The target is a DUF2283 domain-containing protein from a Chloroflexota bacterium. The site considered here spans several strands and their neighbouring loops, and it mixes acidic side chains with aliphatic and aromatic ones. The binder is a nanobody of 113 residues, numbered sequentially along its chain rather than by an antibody scheme.

Target sequence: MEPVLPLSEDMADAIEVRVNEVGDILYLRFLRAKIATGREFGDWRNLDYDSEGRLIGVELIGLPRGVSLRGLPEADRIREALIAHGPPKLRVEGYEVFHPLNEPAPTV

Starting nanobody: QVQLQESGGGLVQPGGSLRLSCAASGTIISSVSMGWYRQAPGKERELVASISRSGKARYAESVEGRFTISRDNVKNTLYLQMNSLKPEDTAMYYCRDLLGSSWGQGTQVTVSS

Folding the sequences together gives this model.
Amino acid sequence: MEPVLPLSEDMADAIEVRVNEVGDILYLRFLRAKIATGREFGDWRNLDYDSEGRLIGVELIGLPRGVSLRGLPEADRIREALIAHGPPKLRVEGYEVFHPLNEPAPTV
Amino acid sequence: QVQLQESGGGLVQPGGSLRLSCAASGTIISSVSMGWYRQAPGKERELVASISRSGKARYAESVEGRFTISRDNVKNTLYLQMNSLKPEDTAMYYCRDLLGSSWGQGTQVTVSS
Repeated sequence: MEPVLPLSEDMADAIEVRVNEVGDILYLRFLRAKIATGREFGDWRNLDYDSEGRLIGVELIGLPRGVSLRGLPEADRIREALIAHGPPKLRVEGYEVFHPLNEPAPTV
Repeated sequence: QVQLQESGGGLVQPGGSLRLSCAASGTIISSVSMGWYRQAPGKERELVASISRSGKARYAESVEGRFTISRDNVKNTLYLQMNSLKPEDTAMYYCRDLLGSSWGQGTQVTVSS
């Protein structure tokens, strides 16, 4: 618990952004909870909710071409979490989210 | 633990068709986003098709209109129907849970006259 901030302790310490090995898909997890429902916003943006209606996760697909956060519920919260917890190659430019393809593992 | 087995590759003439299969165990494929990647010699791996948890498909420009991703939730199997195949489709093809961390052996597709 080193962080320190005076934020509420009912916030999960487990906000996590994970970009897949290829670099083209991310999942943002706000809370460790069972997914009760999922909602698709456009073709490549999925939001996961728990049984109490809290947003607990966000999946973005197609990062090299960019994925817009516009029109998502809680878009500002999602944007701030991606900036704060995203891996170094993740870029957030306004409400557009980008990540390049990662280099494949060495084959030699 | 999730296991994925690709099959259905082979040698085919230009203009031909193949259907790739990806049998899954250890997960329910409708509960995750799934996709097909390919890698040709000397090229980077490329996502050619994906299907979201709700069933929405997306394709790379180079294959749109020719490839169709689908799944059979009863057999827990992901498919890639490849039509109008071109020599540039020659590659090793891999299915994946899109957030997964490892690669399988894949199935080779070779389009050659």

All structures and binding outcomes here are computational estimates, and none has been measured. Each mutant is compared with the baseline, the best design so far. At first this is the starting nanobody, which cannot be placed on the target with confidence.

The first mutant changes S to K at position 54, in CDR2, and the predicted effect on binding is unfavorable. Neither version has a reliable pose, so contacts cannot explain why the long, positive lysine does worse.

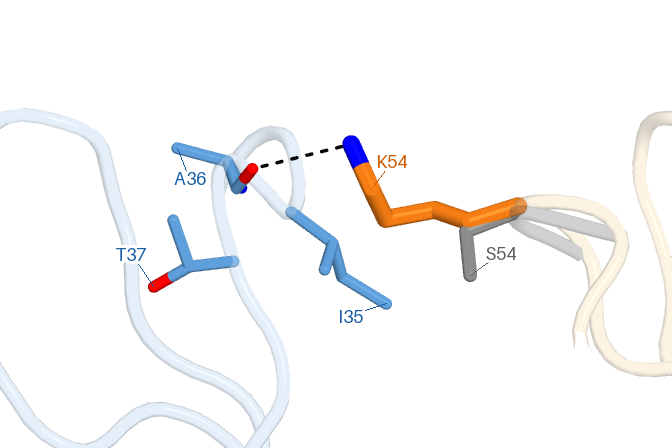
S to K at position 54, with the old binder laid onto the new pose, the old side chain gray, the new one orange, and target I35, A36 and T37 blue. In every panel, a dashed line is a polar contact in that particular model; the text goes by what most predictions agree on, which may be fewer bonds.

With K to S at position 56 and Y to V at position 59, both in CDR2, the nanobody is expected to bind more avidly. A credible pose emerges, in which binder S56 rests against target E40 and hydrogen bonds to it, while binder V59 grazes target W44. The smaller side chains may let CDR2 settle onto the target, though neither mutation can be credited alone. The pair becomes the baseline.

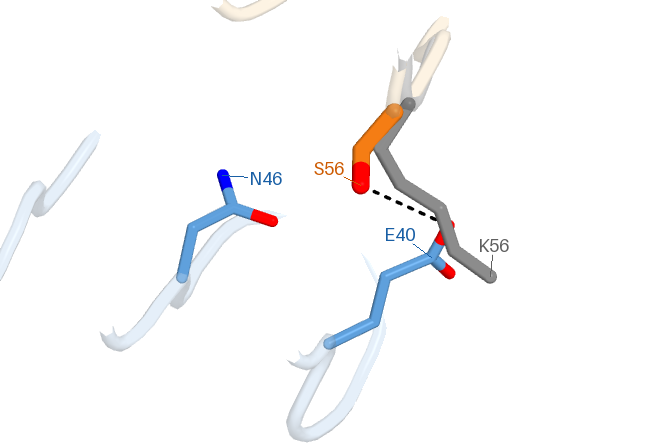
K to S at position 56 near target E40 and N46, with the old binder laid onto the new pose.

Predicted affinity after R to M at position 53, in CDR2, and L to Y at position 98, in CDR3, stands far below that of the baseline. Before the change, binder R53 forms a salt bridge with target D48, and binder L98 lies against target I25 and makes a backbone hydrogen bond to target N20. The mutant has no dependable pose, and this comparison cannot separate the two mutations.

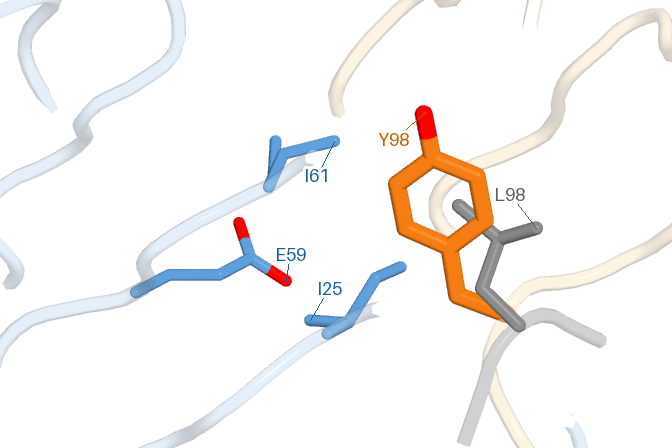
L to Y at position 98, with target I25, E59 and I61.

For V to T at position 59, modelled binding is about steady. Threonine resembles valine in shape and brushes target W44 just as lightly. Elsewhere, binder W103 gains contact with target P106 and binder R58 loses contact with target D43. The baseline keeps valine.

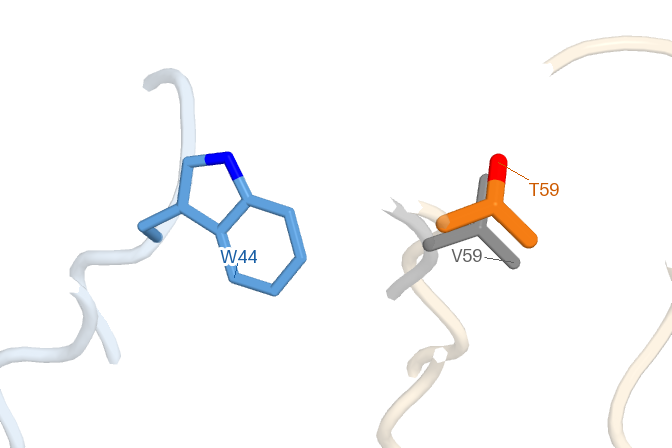
V to T at position 59, with target W44.

Made alone, L to Y at position 98 is predicted to be strongly unfavorable. The nanobody again lacks a trustworthy pose, so this mutation does great harm even with position 53 untouched. The space leucine fills beside target I25 plausibly cannot take a larger, rigid ring with a polar tip.

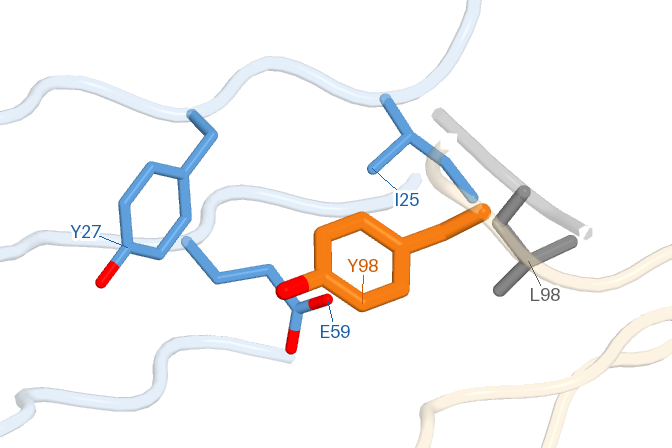
L to Y at position 98, with target I25, Y27 and E59.

With L to N at position 98 and L to I at position 99, the nanobody is expected to bind less avidly. In the baseline these CDR3 leucines lean on target I25 and Y27 respectively, whereas the mutant's placement is uncertain. Asparagine gives up hydrophobic surface and isoleucine branches closer to the backbone, so either could disturb the fit.

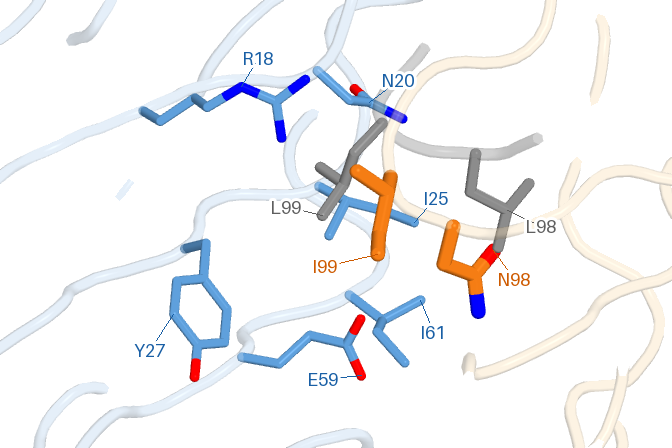
L to N at position 98 and L to I at position 99, with target residues including R18, N20, I25 and Y27.

Computed affinity after S to G at position 33, in CDR1, and S to Y at position 50, in CDR2, stands roughly level with the baseline. Glycine loses the hydrogen bond from binder S33 to target E59. Where binder S50 only skims target W44 and I61, tyrosine packs against both and hydrogen bonds to target N46. Binder S54 also gains contact with target G38, and binder L99 a backbone hydrogen bond to target R18, while binder S56 loses its hydrogen bond to target E40. Gains and losses may cancel, and neither mutation is kept.

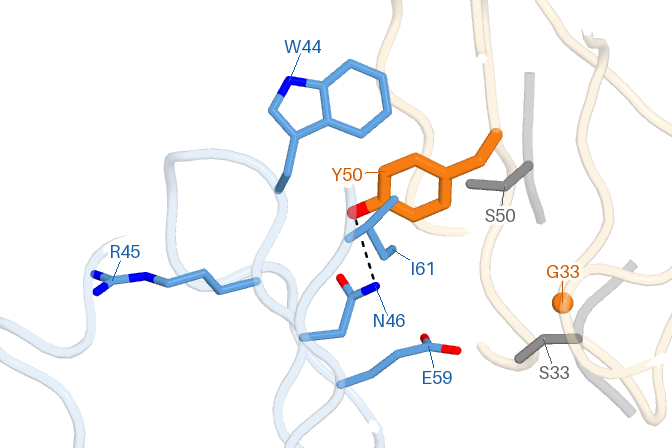
S to Y at position 50 and S to G at position 33, with target W44, R45, N46, E59 and I61.

For R to K at position 96, in CDR3, predicted binding is higher. Both side chains form a salt bridge with target E21, and the other visible change is that binder R58 leaves target D43. Lysine's compact charged tip may fit better, but the contacts do not really explain the gain. K96 joins the baseline.

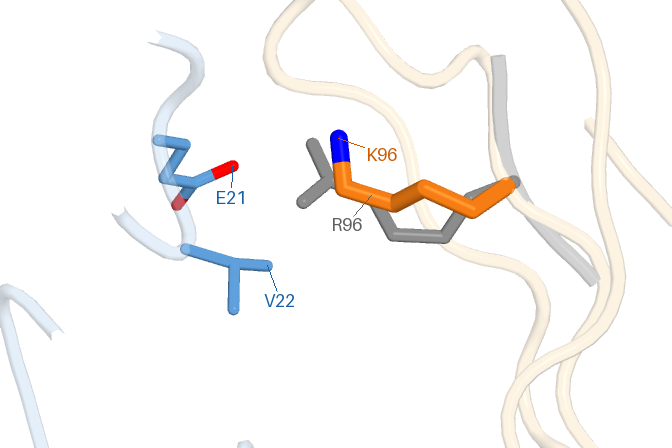
R to K at position 96, with target E21 and V22.

Combining R to Y at position 53 with S to G at position 101, in CDR3, has a strongly unfavorable predicted effect. In the current baseline, binder R53 lies against target I35, and binder S101 has only glancing contact with target E21. The mutant cannot be placed reliably. Glycine might loosen CDR3, or the tyrosine might fit poorly.

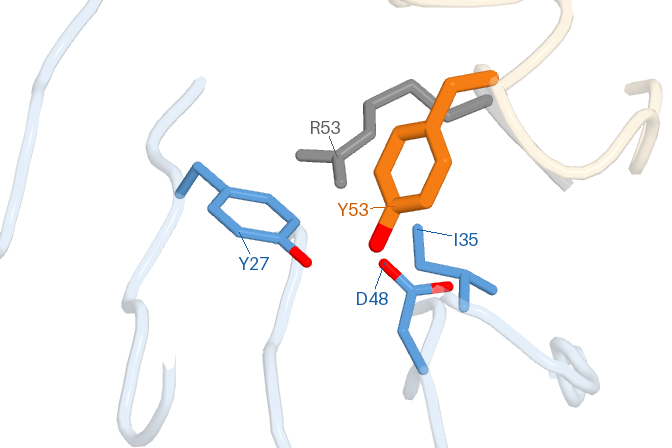
R to Y at position 53 near target Y27, I35 and D48, with the mutant laid onto the earlier design's pose.

With R to Y at position 53 alone, the nanobody is expected to bind less avidly. Tyrosine keeps the contact with target I35 and adds a hydrogen bond to target D48, so the contacts do not account for the decline. The loss is milder than in the double mutant, which suggests that glycine at position 101 adds to the harm there.

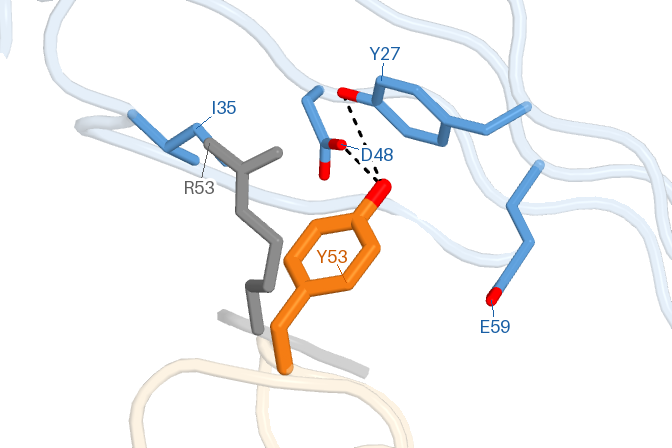
R to Y at position 53, with target Y27, I35, D48 and E59.

Modelled affinity after V to W at position 59 falls below that of the baseline. Valine just reaches target W44, but tryptophan finds no lasting partner on the target, and a new contact between binder L99 and target I25 does not compensate. Bulk seems to bring nothing useful here.

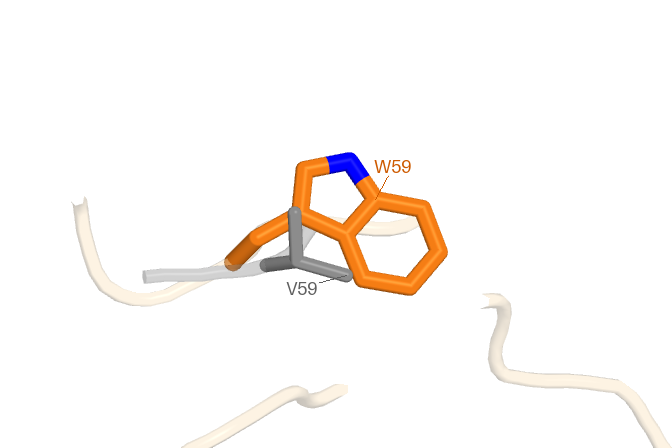
V to W at position 59, with the old binder laid onto the new pose and no target residue near enough to draw.

For R to S at position 53, predicted binding is much higher. Serine hardly reaches target I35, on which arginine rests, while binder R58 gains a hydrogen bond to the backbone of target G42. Since serine outdoes both arginine and tyrosine, a reasonable inference is that a small residue here lets the rest of CDR2 seat better. S53 is carried into the baseline.

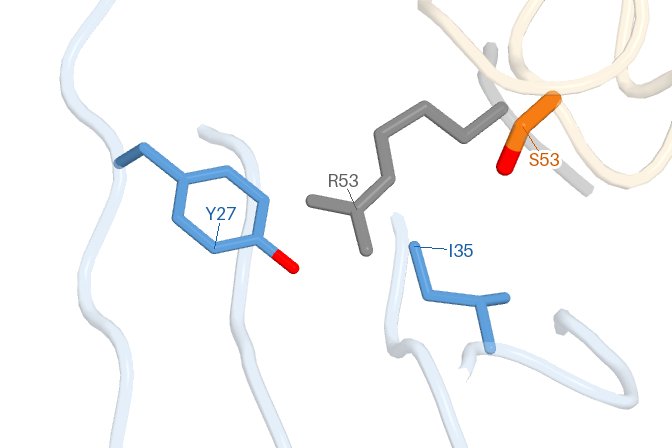
R to S at position 53, with target Y27 and I35.

Changing R to W at position 58, in CDR2, is computed to be strongly unfavorable. Arginine packs against target E40 and W44, and hydrogen bonds to target N46 and the backbone of target G42 and R45. Tryptophan lies against target D43, W44 and I61 but makes none of those bonds, probably because its ring cannot replace arginine's fan of donors. Elsewhere, binder Y37 gains a hydrogen bond to target N20 and binder W103 packs against target E21, while binder R45 loses its bond to the backbone of target N102.

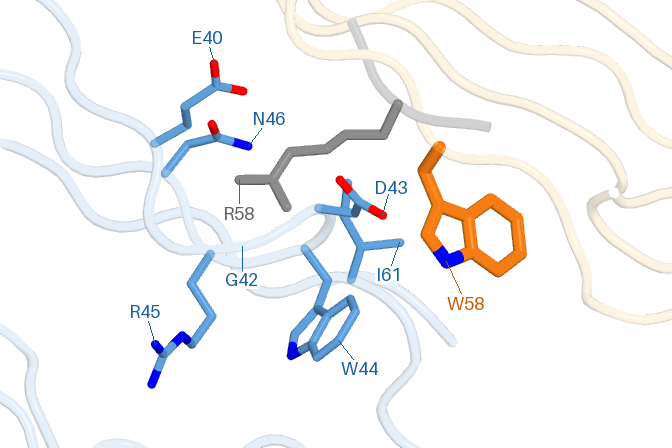
R to W at position 58, with target E40, G42, D43, W44, R45, N46 and I61.

With S to N at position 101, the nanobody is expected to bind much as before. Both polar side chains only graze target E21, and binder W103 loses its hydrogen bond to that glutamate at little apparent cost. Serine stays.

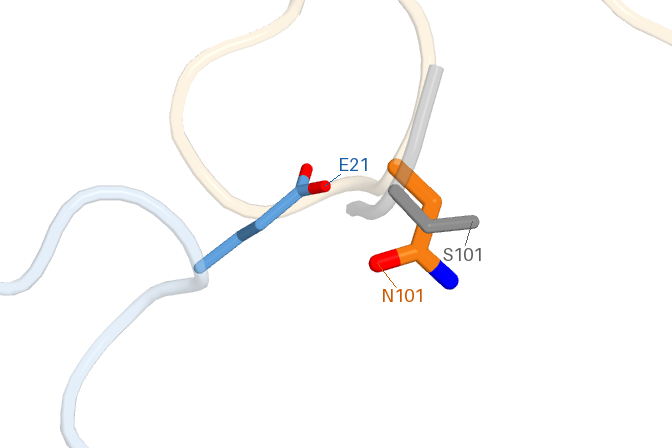
S to N at position 101, with target E21.

Predicted affinity after K to R at position 96 and L to G at position 99 stands far below that of the baseline. Beforehand, binder K96 pairs with target E21, and binder L99 lies against target Y27 with a backbone hydrogen bond to target R18. Afterwards there is no convincing pose. Earlier designs dock with R96, so suspicion falls mainly on glycine, which removes a hydrophobic side chain and frees the backbone, though it is not tested alone.

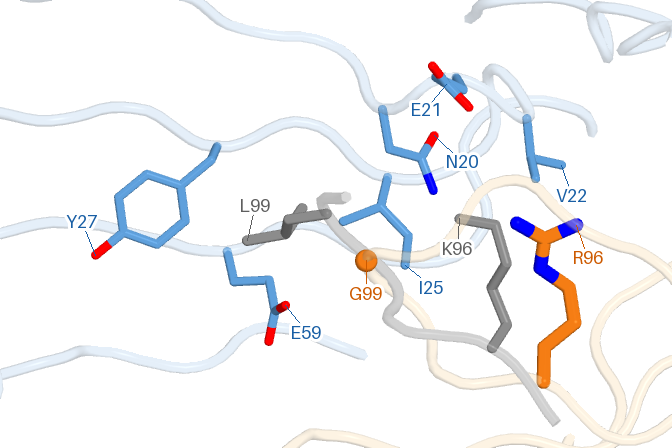
L to G at position 99 and K to R at position 96, with target residues including E21, I25 and Y27.

For S to D at position 50, modelled binding is much lower. Serine sits at the edge of target W44 and I61, whereas aspartate brings a negative charge close to target E59. Because the far larger tyrosine is tolerated here alongside binder G33, repulsion is a likelier cause than size.

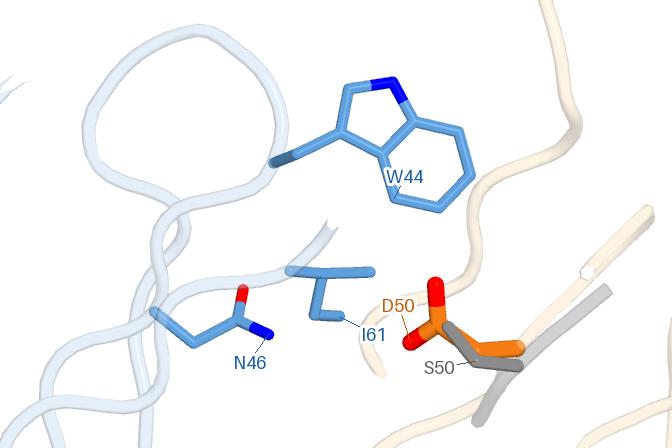
S to D at position 50, with target W44, N46 and I61.

Changing S to D at position 33 has an unfavorable predicted effect. A hydrogen bond to target E59 gives way to two neighbouring carboxylates, which presumably repel. Binder L99 also loses its packing against target Y27, and binder W103 its hydrogen bond to target E21.

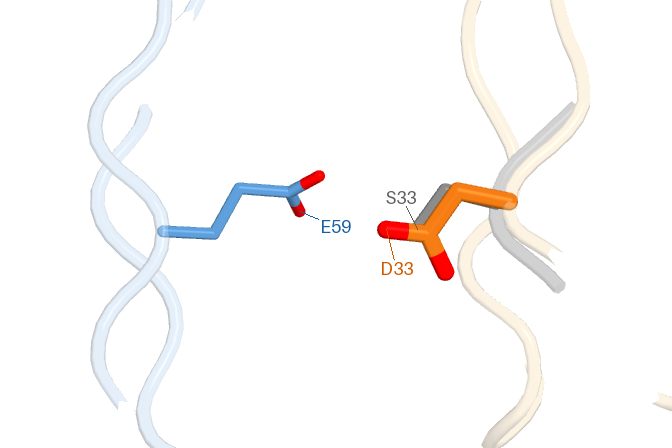
S to D at position 33, with target E59.

The best design overall carries R to S at position 53, K to S at position 56, Y to V at position 59 and R to K at position 96. It is predicted to bind far better than the start, with moderate confidence in the modelled interface.

Final nanobody: QVQLQESGGGLVQPGGSLRLSCAASGTIISSVSMGWYRQAPGKERELVASISSSGSARVAESVEGRFTISRDNVKNTLYLQMNSLKPEDTAMYYCKDLLGSSWGQGTQVTVSS

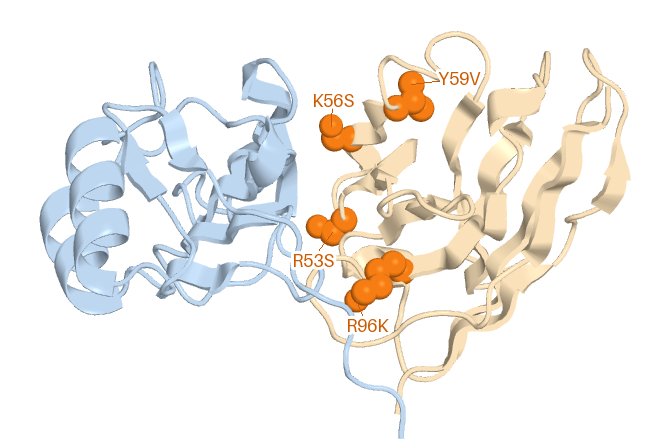
The whole final complex, with the target pale blue, the binder pale orange and the side chains that differ from the start as orange spheres.

The predictions favor a CDR3 with lysine at position 96 to pair with target E21, and leucines at 98 and 99 to cover target I25 and Y27 beside their backbone hydrogen bonds. In CDR2 they favor arginine at 58 for its hydrogen bond network, a small serine at 53, and valine or threonine at 59. Serine at 56, introduced only together with that valine, bonds to target E40, much as binder S33 in CDR1 bonds to target E59. The framework also contributes, although no mutant probes it: binder Y37 meets target V22 and D24, binder W103 meets target E21 and V22, and binder E44 and R45 meet the target loop holding L101, N102 and P104. The predictions disfavor aspartate at binder positions 33 and 50 near target E59, tyrosine at 53 or 98, tryptophan at 58 or 59, and, less certainly, glycine at 99 or 101.